Side-chain replacements in an antibody Fv against an anti-sigma factor antagonist

The target was an anti-sigma factor antagonist from Pseudomonadota: MMQVDVRDDAGIVLIEPTGDIDGKTAPDFQDQVLVRVQPGARIVLNLARVPFMSSAGLRSMLLIYREAKSRGAKVVLAQVNKDIRGSMSATGFLSFFVVCDSVQDGMREAGG

The starting Fv, numbered sequentially along each chain, was: VH: EVKLQESGPSLVKPSQTLSLTCSVTGDSDPDSAWSWIRQFPGNRLEYMGFVDSSGKTYYNPSLKSRISITRDTSKNQYYLDLNSVTTEDTAVYYCANDGDAYWGQGTTVTVSS VL: DIELTQSPATLSVTPGNSVSISCRASQSLSDDSLGALLFWYQQKSHESPRLLIKYVDILESGIPSRFSGSGSGTDFTLSINSVETEDLAVYFCQQAENFTFTFGGGTKLEIK

The two are predicted to dock like this:
Amino acid sequence: MMQVDVRDDAGIVLIEPTGDIDGKTAPDFQDQVLVRVQPGARIVLNLARVPFMSSAGLRSMLLIYREAKSRGAKVVLAQVNKDIRGSMSATGFLSFFVVCDSVQDGMREAGG
Amino acid sequence: EVKLQESGPSLVKPSQTLSLTCSVTGDSDPDSAWSWIRQFPGNRLEYMGFVDSSGKTYYNPSLKSRISITRDTSKNQYYLDLNSVTTEDTAVYYCANDGDAYWGQGTTVTVSS
Amino acid sequence: DIELTQSPATLSVTPGNSVSISCRASQSLSDDSLGALLFWYQQKSHESPRLLIKYVDILESGIPSRFSGSGSGTDFTLSINSVETEDLAVYFCQQAENFTFTFGGGTKLEIK
Repeated sequence: MMQVDVRDDAGIVLIEPTGDIDGKTAPDFQDQVLVRVQPGARIVLNLARVPFMSSAGLRSMLLIYREAKSRGAKVVLAQVNKDIRGSMSATGFLSFFVVCDSVQDGMREAGG
Repeated sequence: EVKLQESGPSLVKPSQTLSLTCSVTGDSDPDSAWSWIRQFPGNRLEYMGFVDSSGKTYYNPSLKSRISITRDTSKNQYYLDLNSVTTEDTAVYYCANDGDAYWGQGTTVTVSS
Repeated sequence: DIELTQSPATLSVTPGNSVSISCRASQSLSDDSLGALLFWYQQKSHESPRLLIKYVDILESGIPSRFSGSGSGTDFTLSINSVETEDLAVYFCQQAENFTFTFGGGTKLEIK
């Protein structure tokens, strides 16, 4: 089981996974996020403690994107490191999410 | 909008190093990855590699011993070096960005004695 | 290395008719629930490739809605409904699993 900390802060769900998101951890990561993707949900996914994301992780993020769009939920990414941003850029993934440099900016974006 | 332009020699002799420059203008994301792709006679495309904003690279394993992709962010330029070329390296060379949504016009390189 | 095999190699069509182009991967690109890192490009004569579709079925901005993508596992399809004369091009699929980007061999669409 991957460690994923979740809390509600002023109607915004803050989700903070810890560790690599790869073929072993992506299914569990995905399941823990998807249970929070409720109709109209406002979510900040803080990746500050995620050093690496594989193509399996990107596929999980794609599912999260599709589910959020389907349910009118909003998912904002925060603190995505340069390595993961590079991988997302190389695969055309960055356009699916708003990416913020801080959790505070992410909370404002998700709430607005 | 991002605009990409490849430049470099059009003719390179076997065993030499092919060196190309990608010059980028417009409103680019500084955290983007920048790719090189080539197209052989007969239309076959080959992804060569990318460099990210930290300078980390991915190289196609078939080219790993011969390829170097580097960047100079102050000039907004990205470079391809391909060592020890043969006639099989004759191709059109493209640079690309943002999941390969933005491509340069390509530059034709012929490897011949 | 994941090989992508496109079929047919050449396709002739009368404007207004619909066509499908196949891309088959040598190994599965994803499980069925997550989608795949699979892309489609159009290349007109004397032009650079143009991205049409990301992640199997997500249309790139500015691409006409007559283009669509589908598929999973090893089998993927680009569909063009009501082909127009401007669709004369070579079409390529590309995959990015484990960041080992490979392209299909291309399918040439000719207009009768």

All structures and binding effects here were computed rather than measured, and may be mistaken.

The first trial, VL L34G/T100K, made the modelled interaction much stronger. VL L34 had only grazed target R59, L62, L63 and R66, and neither new residue made a lasting contact. Nearby, however, VL D31 gained a salt bridge to target R59, and both it and VL S33 packed against that arginine. Glycine may have let CDR-L1 settle closer, although the two replacements were not tested separately. This design became the template, the base for further trials.

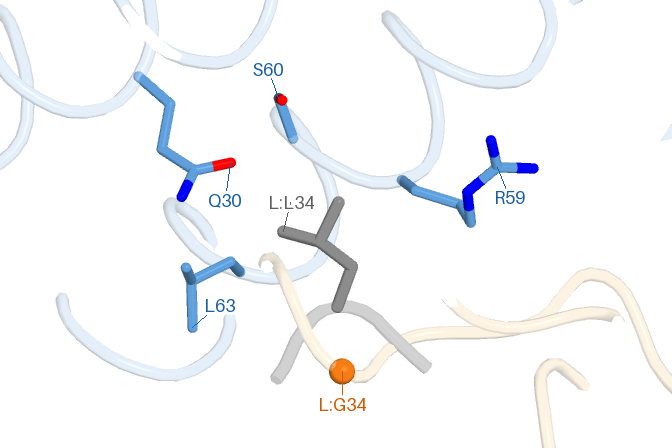
VL L34G near target Q30, R59, S60 and L63, with the old side chain gray, the new one orange and target residues blue. In every panel, a dashed line is a polar contact in that particular model; the text goes by what most predictions agree on, which may be fewer bonds.

With VH D31E/VL G35D, the Fv was expected to be a much weaker binder. The longer VH glutamate traded a salt bridge with target R85 for one with K82. VL D35 reached target L62 and paired with R66, but VL D31 and S33 stopped packing against target R59, and VL S33 also left target L63. The added salt bridge apparently could not offset a disturbed loop.

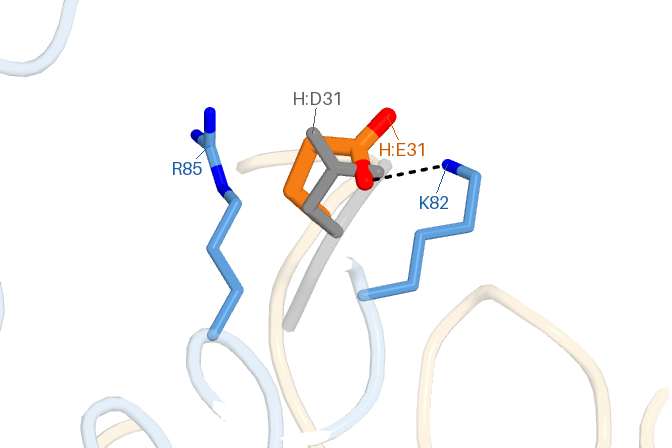
VH D31E with target K82 and R85.

VH F50L/VL G35S also weakened the modelled interaction greatly. Leucine hardly reached target A90, where the phenylalanine ring had rested, and VH K56 lost hold of target D83. VL S35 packed against target R59 while VL S33 lost that contact. Both replacements of VL G35 thus coincided with a loss at VL S33, suggesting that this loop suited glycine.

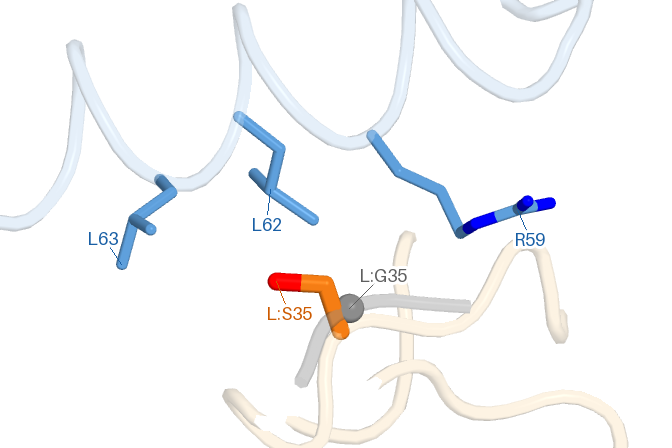
VL G35S with target R59, L62 and L63.

Predicted binding fell sharply with VL D57Y/E97D. Tyrosine lay against target R66 but could not reproduce the aspartate's salt bridge. The shorter VL D97 still paired with target R59 and added a hydrogen bond to S55, yet VL L37 came away from target R59 and T91. Either the missing charge or the looser packing could have been responsible.

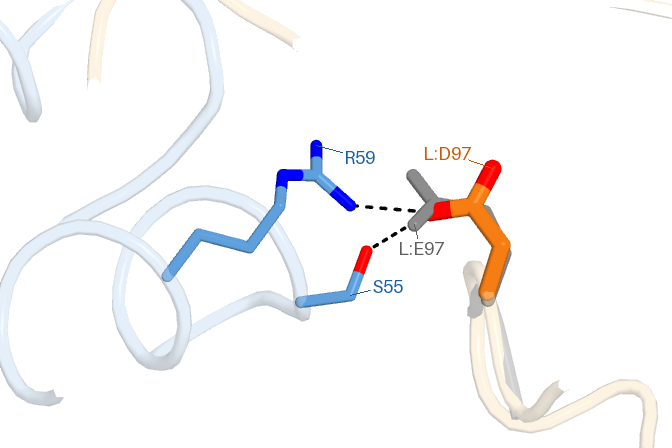
VL E97D with target S55 and R59.

On its own, VL D31A gave a much weaker modelled interaction. The aspartate had both packed against target R59 and balanced its charge, whereas alanine scarcely reached it. Contacts from VL S33 to target L63 and VL L37 to target T91 also disappeared. This acidic side chain probably helped anchor the whole of CDR-L1.

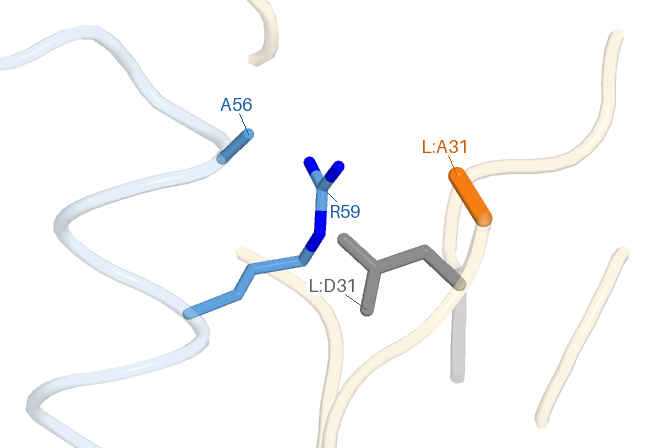
VL D31A with target A56 and R59.

VL I58Y/N98D was expected to be a stronger binder. Isoleucine had touched only target F96, while tyrosine spread across L62, Y65, R66 and F96 and hydrogen-bonded to R66. VL D98 kept the backbone hydrogen bond to target S55, and VL Y55 lost its own to target R66. The ring's wider coverage was a plausible cause, though it was not isolated. Both replacements entered the template.

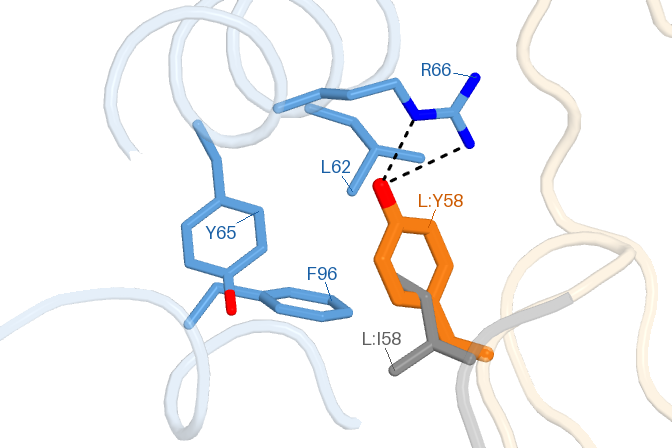
VL I58Y with target L62, Y65, R66 and F96.

The modelled interaction became far weaker with VL F39Y/D57P. The added hydroxyl bonded to the backbone of target T91, but VL L37 lost its packing on that residue. Proline removed the salt bridge to target R66, as tyrosine had earlier, and may also have strained CDR-L2. New contacts from VL Y55 to target G92 and F93 did not rescue the design.

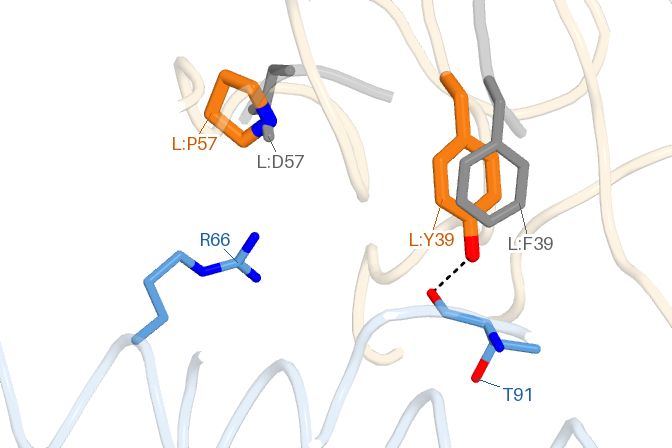
VL F39Y/D57P with target R66 and T91.

VH D31E/K56Y produced a large drop in predicted binding. Glutamate kept the salt bridge to target R85 but no longer packed against it, and tyrosine gave up the lysine's pairing with target D83 while making little contact itself. VL L37 and Y55 also lost contacts with target T91, so the effect may have spread across both chains.

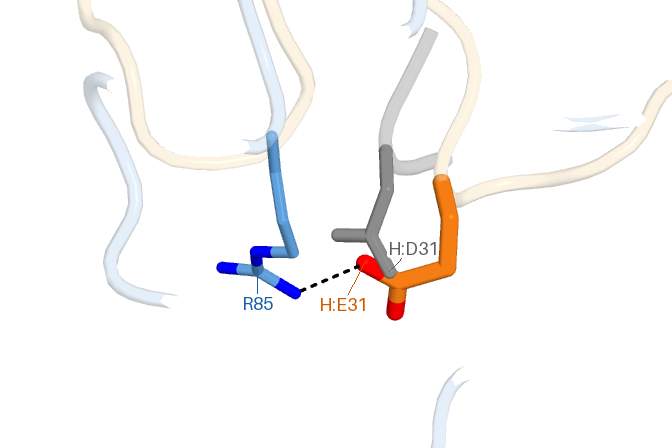
VH D31E with target R85.

The single replacement VH D52T strengthened the modelled interaction. Aspartate had only brushed target K82 and G86, and in the starting design it had sat near the like-charged D83. Threonine hydrogen-bonded to target D83 and packed against it and G86. VH S54 also bonded to target D83, and VH F50 reached target S87. Exchanging a repelling charge for a hydroxyl seemingly outweighed the loss of the VH K56 salt bridge. This design became the template.

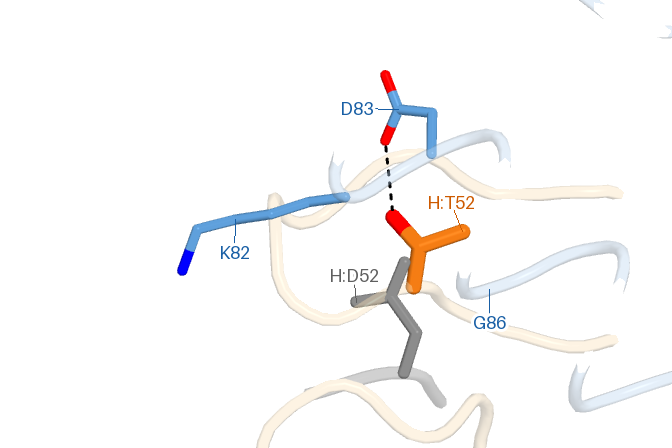
VH D52T with target K82, D83 and G86.

VL A96R left the Fv a far weaker predicted binder. Alanine had made only faint contact with target S55 and T91, whereas arginine packed against T91 and hydrogen-bonded to the backbone of A90 and T91. Meanwhile VH T52 lost target D83 and VH F50 lost target S87. The bulky side chain may have pushed the target away from CDR-H2.

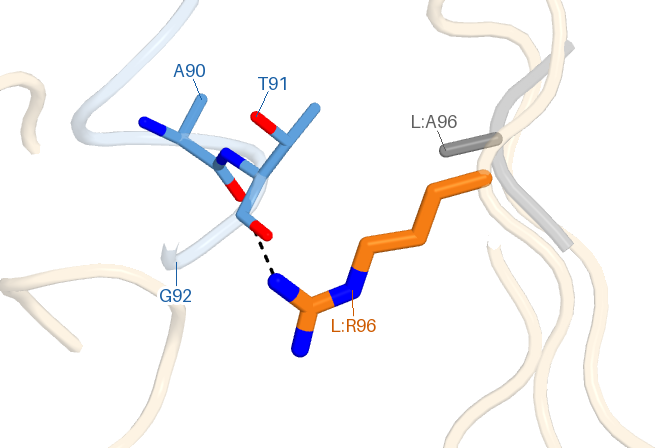
VL A96R with target A90, T91 and G92.

For VH A33H/VL F39N, the modelled interaction was weaker. Histidine hydrogen-bonded to target S89 and the A90 backbone but gave up alanine's packing on G86. Asparagine made no stable contact where phenylalanine had met target T91, and VL L37 lost T91 too. Several new hydrogen bonds apparently failed to make up for the lost packing.

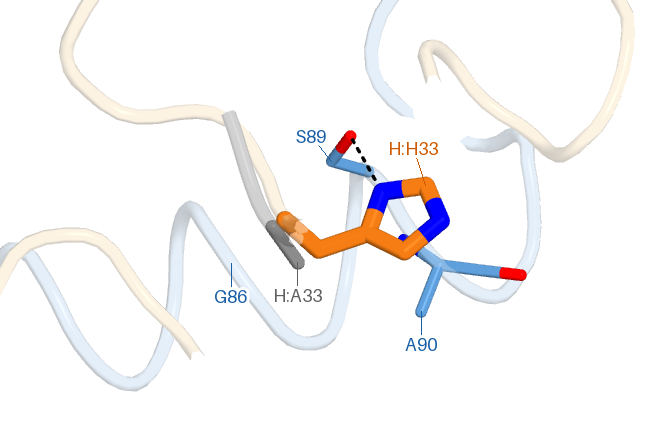
VH A33H with target G86, S89 and A90.

VL Y55S/F99S was expected to bind much more weakly. VL Y55 had covered target L62, T91, F93 and F96 and hydrogen-bonded to T91, while serine retained only L62. VL F99 had lain against target S54, S55, L58, S87 and T91, and its serine held none of them. Removing both rings probably hollowed out the hydrophobic core of the interface.

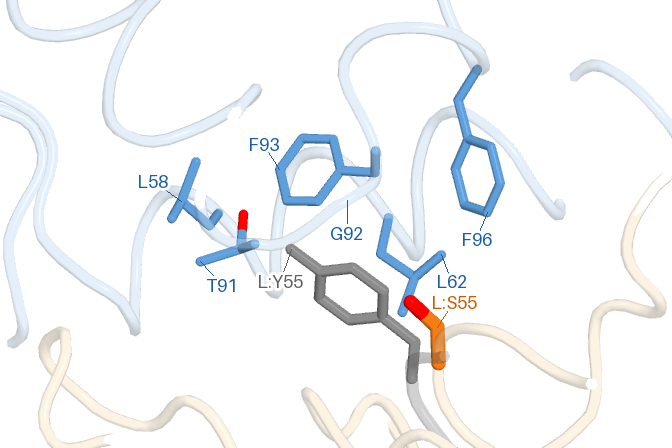
VL Y55S with target L58, L62, T91, G92, F93 and F96.

VL L37Y made the modelled interaction far weaker. Tyrosine kept leucine's contacts with target S55, R59 and T91, and added L58 and a hydrogen bond to the S55 backbone. The only loss was VL F101 packing on target T91. Crowding was possible, but the contacts did not explain so large a decline.

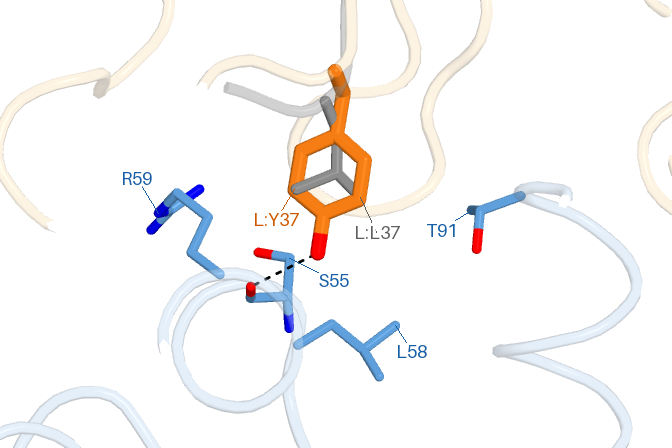
VL L37Y with target S55, L58, R59 and T91.

A much weaker binder was predicted for VL Y58E/A96T. Glutamate formed a salt bridge with target R66 but abandoned L62, Y65 and F96. Threonine packed against target T91, while VL L37 and Y55 lost contacts there. As with arginine at VL position 96, VH F50 lost target S87, hinting that there was little room beyond alanine.

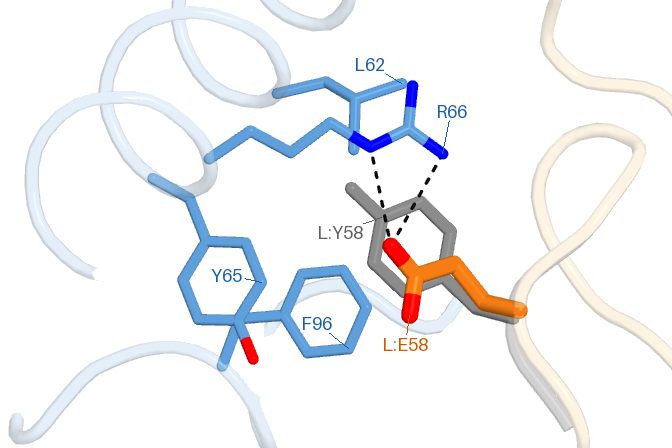
VL Y58E with target L62, Y65, R66 and F96.

VH D31Y/VL Y58K weakened the modelled interaction. The VH tyrosine packed against target K82 and R85 but lost the salt bridge to K82, and VH D29 lost its bridge to target R85. The VL lysine touched only target F96. Like isoleucine and glutamate, it covered less of this patch than tyrosine had, which may have contributed.

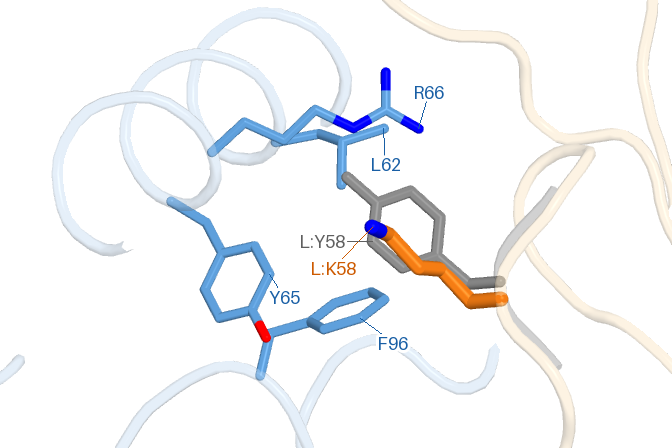
VL Y58K with target L62, Y65, R66 and F96.

The best design overall carried VH D52T and VL L34G/I58Y/N98D/T100K. It was expected to be a much stronger binder than the starting Fv, and its interface was modelled with confidence.

Its sequence was: VH: EVKLQESGPSLVKPSQTLSLTCSVTGDSDPDSAWSWIRQFPGNRLEYMGFVTSSGKTYYNPSLKSRISITRDTSKNQYYLDLNSVTTEDTAVYYCANDGDAYWGQGTTVTVSS VL: DIELTQSPATLSVTPGNSVSISCRASQSLSDDSGGALLFWYQQKSHESPRLLIKYVDYLESGIPSRFSGSGSGTDFTLSINSVETEDLAVYFCQQAEDFKFTFGGGTKLEIK

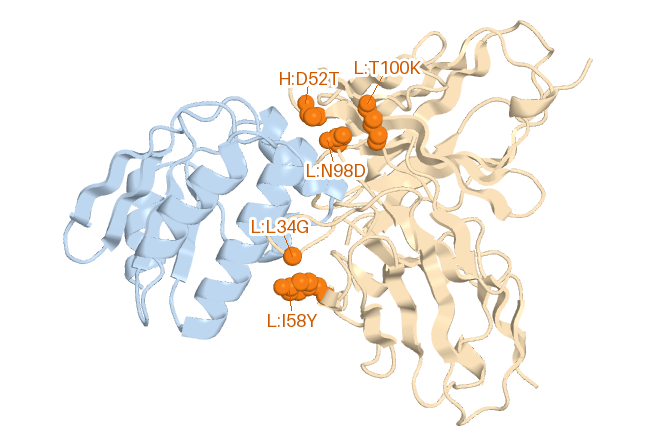
The whole final complex, with the target pale blue, the binder pale orange and side chains that differ from the start as orange spheres.

The predictions favored a largely aromatic core against this target. VL Y55 and Y58 covered the patch formed by target L62, Y65, F93 and F96, while VL F39, F99 and F101, VL L37 and VH F50 gathered around target A90 and T91. Around that core, they favored acidic partners for basic residues: VL D31 and E97 for target R59, and VH D29 and D31 for target R85 and K82. Designs that replaced VL D57 also fared poorly, although its bridge to target R66 was not seen in the final model. Target D83 was better met by a small neutral hydroxyl at VH position 52 than by another acid.

The predictions also leaned toward small residues at VL positions 34, 35 and 96 and VH position 33, though only VL position 96 was changed alone. They argued against shrinking the core rings, removing the charge of VL D31 or enlarging VL L37 to tyrosine. An added hydrogen bond or salt bridge was generally a poor trade when it displaced packing that was already in place.